Interviewer: The target is phosphohistidine phosphatase from Echinicola: MTKVLTLLRHGEAEYGHGQEKDFSRKLTSAGKLKLERLTNVLAERNLNYDVVISSTAVRTYKTTEIVLKAIQTDECTFLDSLYLADVQTILDYCGSLPNKYNKVMVVGHNPGISAFLSFITGEYLISLQPGMMAMVDFEVDAWEIAITRGMGNLVEILQ

The starting minibinder is: MPETDQQKIQRQAEEELRLRADLAGVEASEATLKAIGARELEWVLAGLDNADEVIASYLRRALQ

Every structure and binding outcome discussed here is computed rather than measured.

The first candidate combines R20S and D49L in the binder. What happens?

Designer: R20, in helix 1, rests against the target's S118 and Y124 and hydrogen-bonds to S127 and the Y124 backbone. The binder's loop residue D49 lies near the like-charged target E12. The pair is predicted to weaken binding greatly. No reliable pose emerges, so the blame cannot be divided.

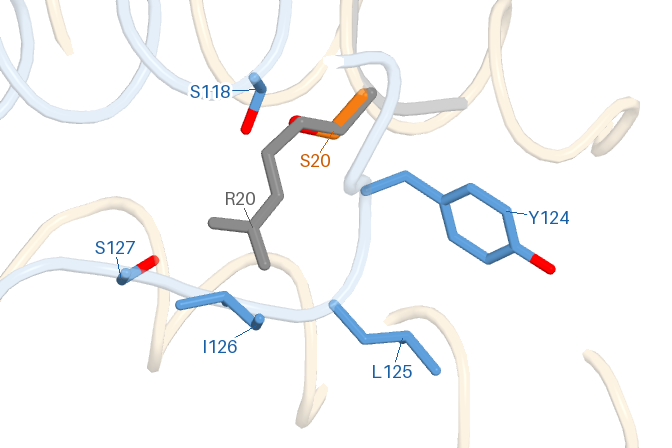
R20S is overlaid on the earlier pose near target S118, Y124 and S127, with the old side chain gray, the new one orange and target residues blue. Dashes in these pictures mark polar contacts in a single prediction; a bond that most other predictions lack is treated as absent in the text.

Interviewer: What about R20L alone?

Designer: It replaces the same arginine and is predicted to be severely damaging, again without a dependable pose. Leucine probably cannot replace arginine's reach and side-chain hydrogen bonds. The starting design remains the current lead.

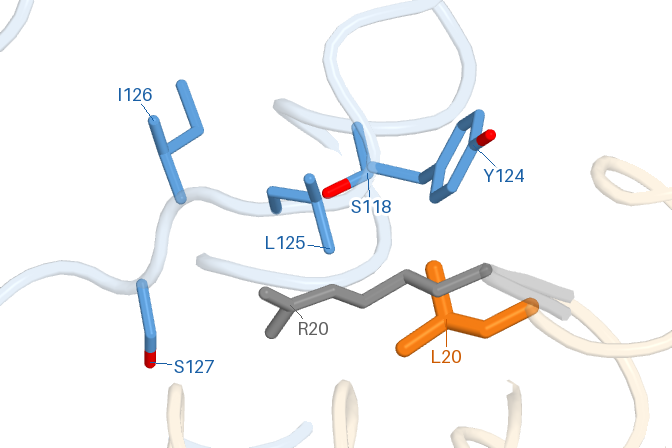
R20L is shown with target S118 and Y124 through S127.

Interviewer: And E40Y, in helix 2?

Designer: E40 only grazes target P111. This swap is expected to enhance affinity greatly, and the candidate becomes the current lead. Tyrosine settles against P111, plausibly because an aromatic face suits a proline ring better than a carboxylate does. Elsewhere, binder D49 gains a backbone hydrogen bond to target R9 and contact with P130, while binder D52 loses its links to target R9 and N110.

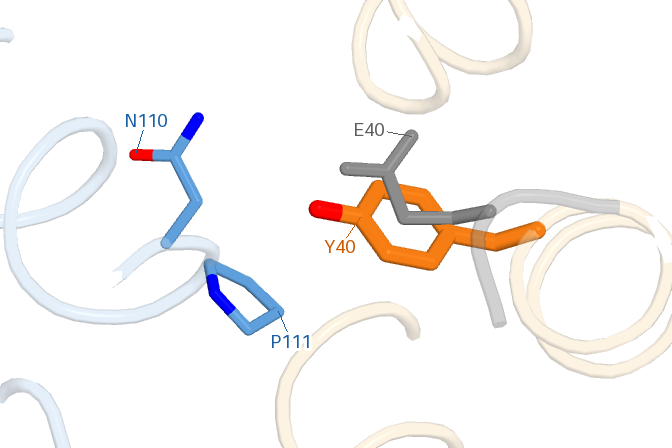
E40Y is shown beside target N110 and P111.

Interviewer: How do K8R and N50T fare together?

Designer: K8, in helix 1, leans on target L84, and the binder's loop residue N50 brushes target Q129. The combination is predicted to be strongly deleterious. Both swaps look mild chemically, and with no trustworthy pose, the contacts offer no explanation.

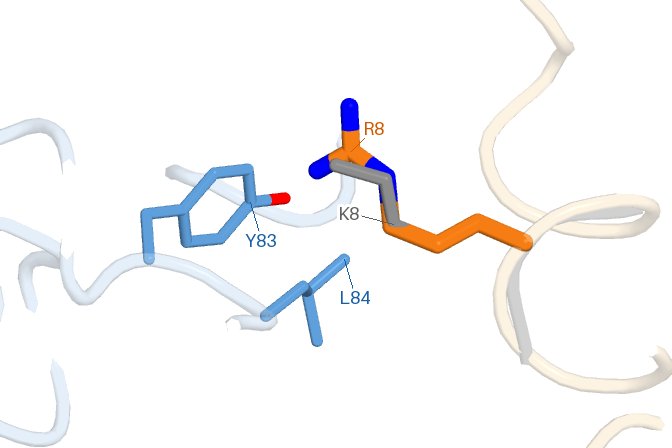
K8R is shown near target Y83 and L84.

Interviewer: What comes of L45A with L48R?

Designer: L45, in helix 2, just reaches target Y15, while L48, in the following loop, has no lasting target contact. The pair is predicted to be advantageous, and both swaps enter the current lead. The A45 backbone hydrogen-bonds to Y15, though R48 finds no steady partner. Arginine may suit an exposed loop better than leucine, but this candidate alone cannot assign the credit.

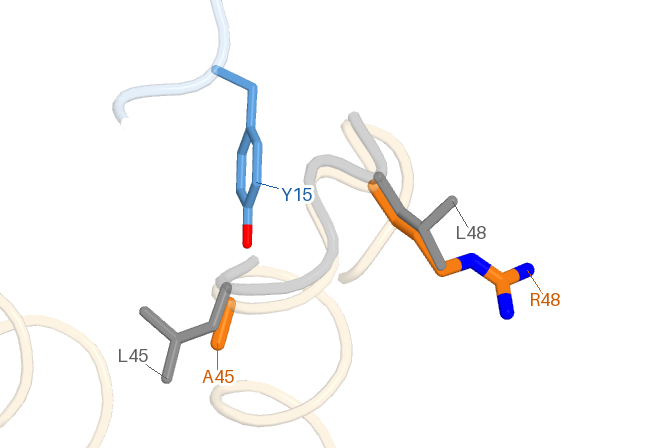
L45A and L48R are shown with target Y15.

Interviewer: Suppose that arginine then changes, with R48G?

Designer: R48 has no persistent hold on the target. The swap is predicted to weaken binding sharply. Glycine makes no steady contact either, and the contacts gained elsewhere do not explain the drop. One possibility is that glycine leaves the loop too flexible. R48 stays.

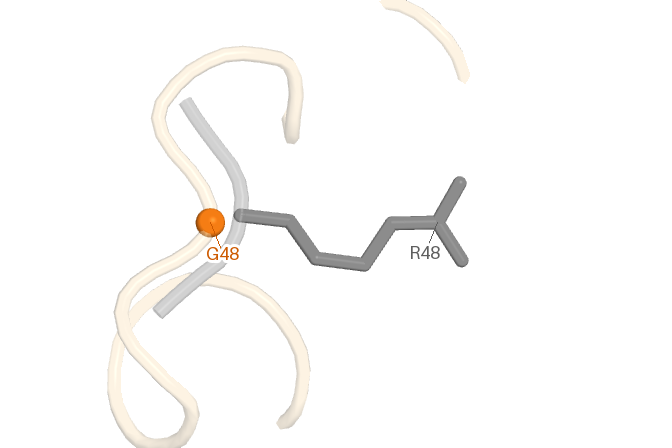
R48G is shown with no target residue close enough to draw.

Interviewer: What does L63F do in helix 3?

Designer: L63 lightly touches target Y124. A large loss of affinity is expected, so leucine is kept. Phenylalanine does lie against Y124, and binder R20 and D22 gain hydrogen bonds, which leaves the result unexplained. Added contact need not mean a better design.

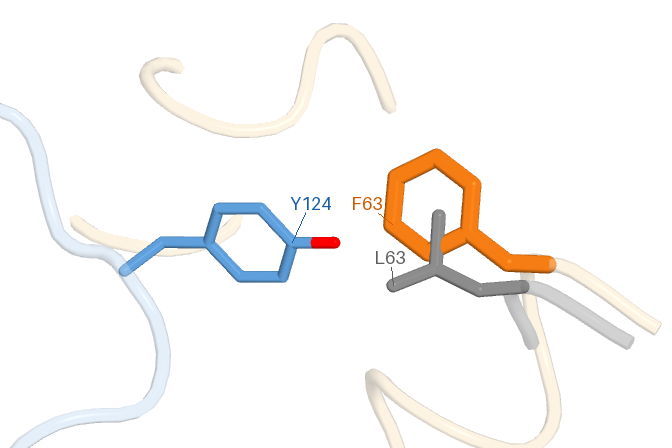
L63F is shown next to target Y124.

Interviewer: How about D49A plus L59D?

Designer: D49 bonds through its backbone to target R9, touches P130 and sits near E12. Binder L59, in helix 3, rests on target L125. Together the swaps are predicted to be highly damaging. A49 loses steady contact, and D59 puts a charge against the nonpolar L125. Binder R20 also loses its contacts with target S118 and S127. Either swap could be responsible.

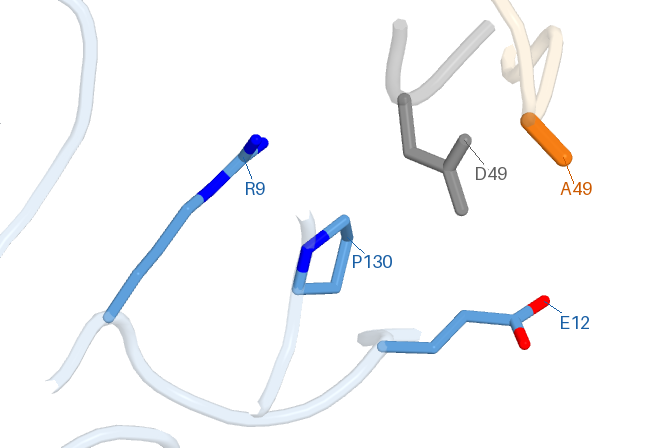
D49A is shown with target R9, E12 and P130.

Interviewer: And A13L with E15D, both in helix 1?

Designer: Binder A13 skims target P111, and binder E15 is close to the like-charged target D86. This candidate is predicted to be markedly deleterious. D15 has no stable target contact, while L13 presses on P111 and binder Y40 loses its place there. Leucine may be crowding out the tyrosine, although its effect is not isolated.

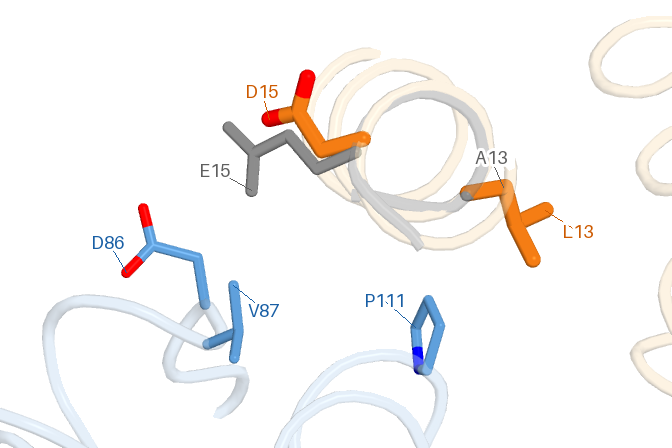
E15D and A13L are shown near target D86, V87 and P111.

Interviewer: What is the prediction for Q12S and R20E?

Designer: Q12, in helix 1, hydrogen-bonds to the target's L84 backbone and touches D86 and P111. Binder R20 engages target S118, Y124 and S127. The pair is expected to reduce affinity substantially. S12 now bonds to the target's G112 backbone, and E20 to S118 and the L125 backbone, but binder D49 lets go of target R9 and P130. The shorter side chains may shift how the binder sits, and the drop fits the earlier R20 replacements.

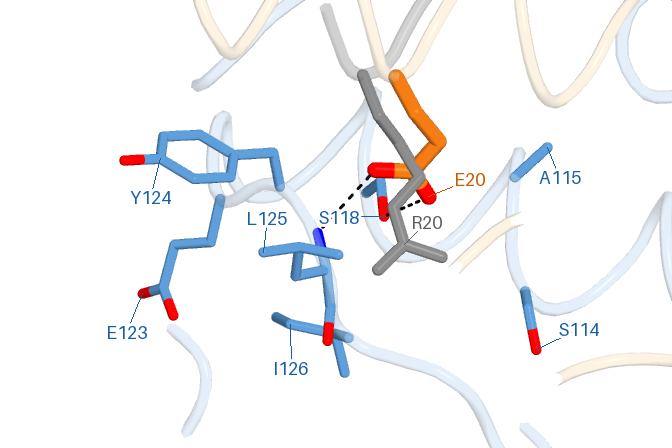
R20E is shown among target residues including S118, Y124 and L125.

Interviewer: What if the ring at binder position 40 changes, with Y40W?

Designer: Y40 lies against target P111. Tryptophan is predicted to weaken binding drastically, and no convincing pose results. Being aromatic is apparently not enough: the larger ring may not fit, or tyrosine's hydroxyl may matter.

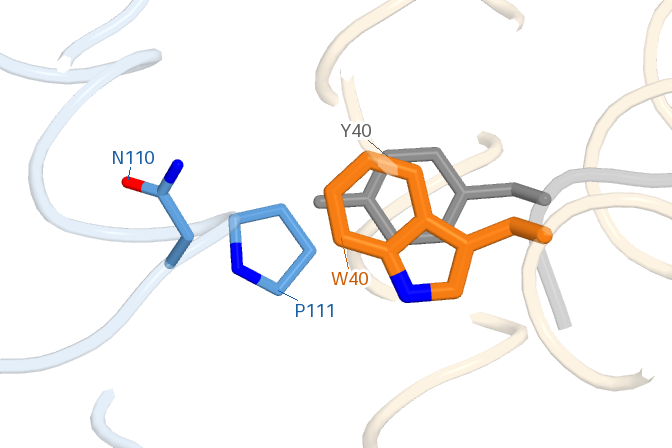
Y40W is shown beside target N110 and P111.

Interviewer: A45L restores the starting residue. How does that compare?

Designer: A45 hydrogen-bonds through its backbone to target Y15. The reversal is predicted to be beneficial and joins the current lead. Leucine keeps that bond, which evidently does not require alanine, but the contacts do not clearly explain the gain. This candidate differs from the earlier E40Y lead only by L48R, so the advance over that design can be credited to the arginine.

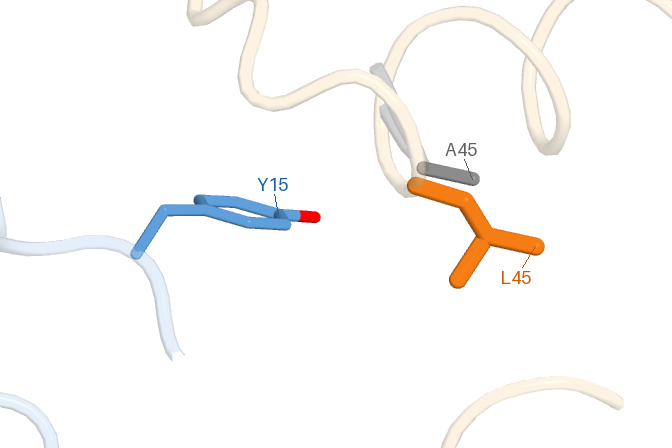
A45L is shown with target Y15.

Interviewer: What follows from R11S and A13Q?

Designer: In the binder's helix 1, R11 forms a salt bridge with target D86, and A13 is in marginal contact with target P111. The swaps are predicted to be very damaging, and the binder cannot be placed with confidence. Serine cannot keep the salt bridge, and glutamine may crowd the space near P111, so either could contribute.

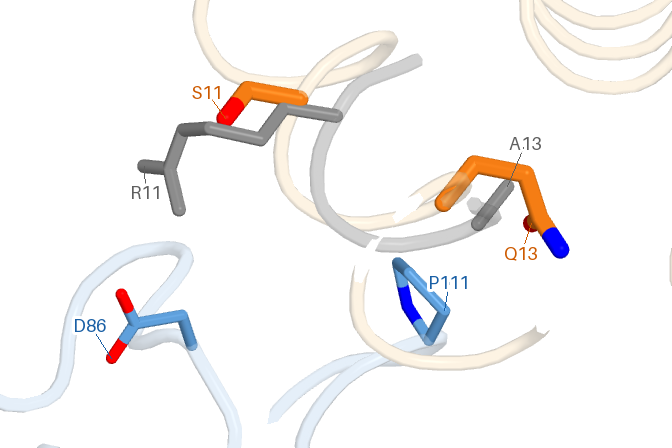
A13Q and R11S are shown with target D86 and P111.

Interviewer: And L23F combined with Y40R?

Designer: L23, in helix 1, nestles among target S118, G122, Y124 and R149, while binder Y40 covers target P111. Affinity is expected to fall steeply, with no reliable pose to inspect. Phenylalanine might overfill the leucine's site, and arginine gives up the aromatic ring, but the two effects cannot be separated.

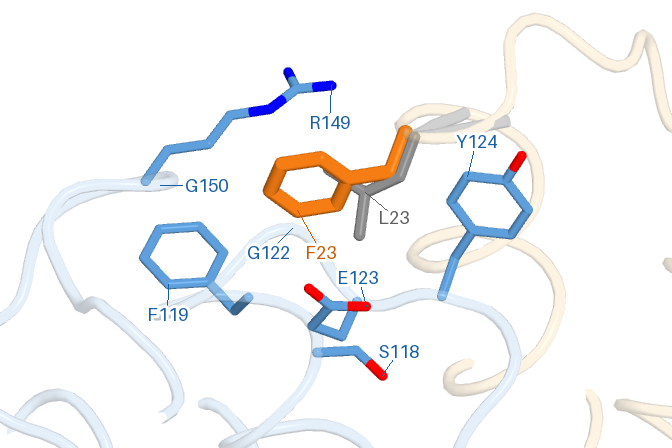
L23F is shown among target residues including S118, G122, Y124 and R149.

Interviewer: How does E16L fare by itself?

Designer: E16, in helix 1, contacts target A115. Leucine is predicted to be strongly deleterious, and its pose is uncertain. A nonpolar neighbor on the target clearly does not make every hydrophobic side chain suitable.

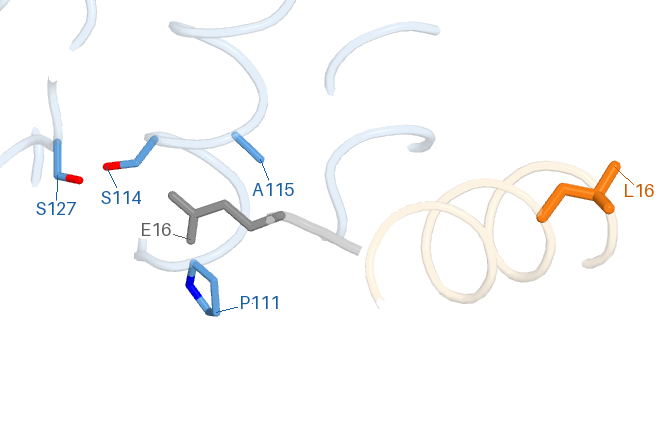
E16L is overlaid on the earlier pose near target P111, S114, A115 and S127.

Interviewer: What about E16M together with A56Q?

Designer: E16 again starts against target A115, and A56, in the binder's helix 3, scarcely reaches target L125. This pair is predicted to strengthen binding, and both swaps pass into the current lead. M16 stretches across target P111, S114 and A115, while Q56 rests on L125 and hydrogen-bonds to S127. Flexible, unbranched methionine may fit where branched leucine does not, though the glutamine could account for some or all of the gain.

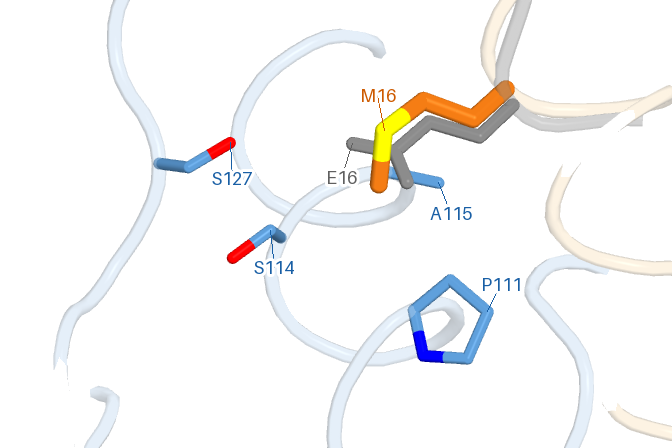
E16M is shown with target P111, S114, A115 and S127.

Interviewer: What happens with D49E and Q56A?

Designer: D49 has its backbone bond to target R9 and lies by P130 and E12, and binder Q56 engages target L125 and S127. The pair is predicted to be roughly neutral, so the current lead stands. E49 adds a salt bridge with R9 and a hydrogen bond to the target's A13 backbone, whereas A56 hardly meets L125. A gain may offset a loss, or both swaps may matter little.

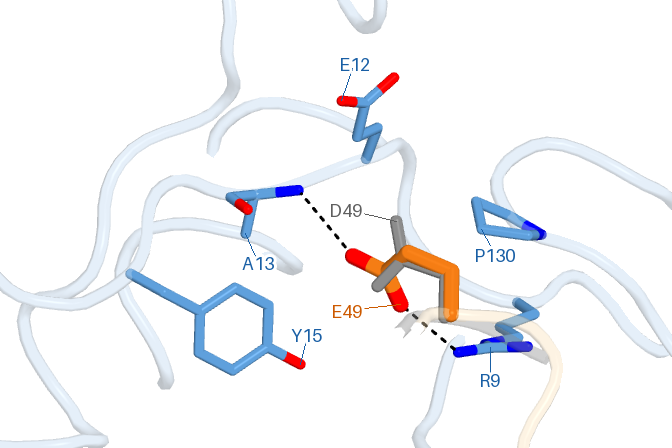
D49E is shown with target R9, E12, A13, Y15 and P130.

Interviewer: Which design comes out best overall?

Designer: The one carrying E16M, E40Y, L48R and A56Q. It is predicted to bind far better than the start, with a confidently modelled interface. Its sequence is: MPETDQQKIQRQAEEMLRLRADLAGVEASEATLKAIGARYLEWVLAGRDNADEVIQSYLRRALQ

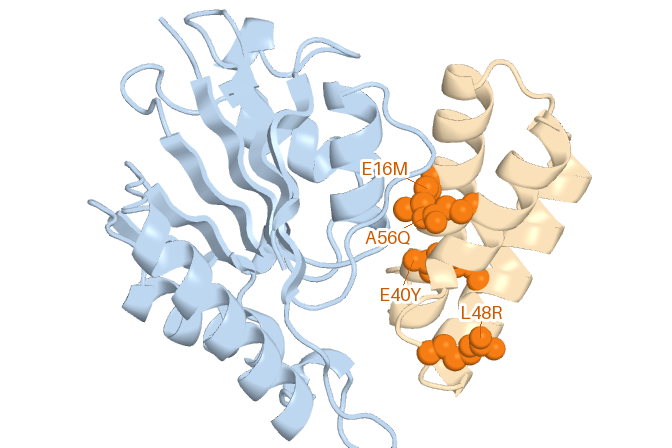
The whole final complex is shown with the target pale blue, the binder pale orange and the side chains that differ from the start as orange spheres.

Interviewer: So what does this target want from a binder?

Designer: The predictions favor an interface carried mainly by helix 1. They favor arginine at binder position 20, reaching target S118, Y124 and S127, and leucine at 23 beside it. R11 pairing with target D86 and Q12 bonding to the target backbone also appear worth keeping, though the evidence for 11, 12 and 23 comes from paired swaps. Around target P111, the preferred arrangement is tyrosine at 40, methionine at 16 and a small residue at 13. Glutamine at 56 and leucine at 59 cover target L125. In the binder's loop, arginine is favored at 48 despite lacking a steady partner, and either acidic residue seems acceptable at 49, near target R9.

The predictions disfavor leucine at 16 or 20, tryptophan at 40, glycine at 48 and phenylalanine at 63. Less directly, they argue against extra bulk at 13 or 23 and a negative charge at 59. Overall, they favor side chains whose shape and polarity match each site over ones that are simply larger or more hydrophobic.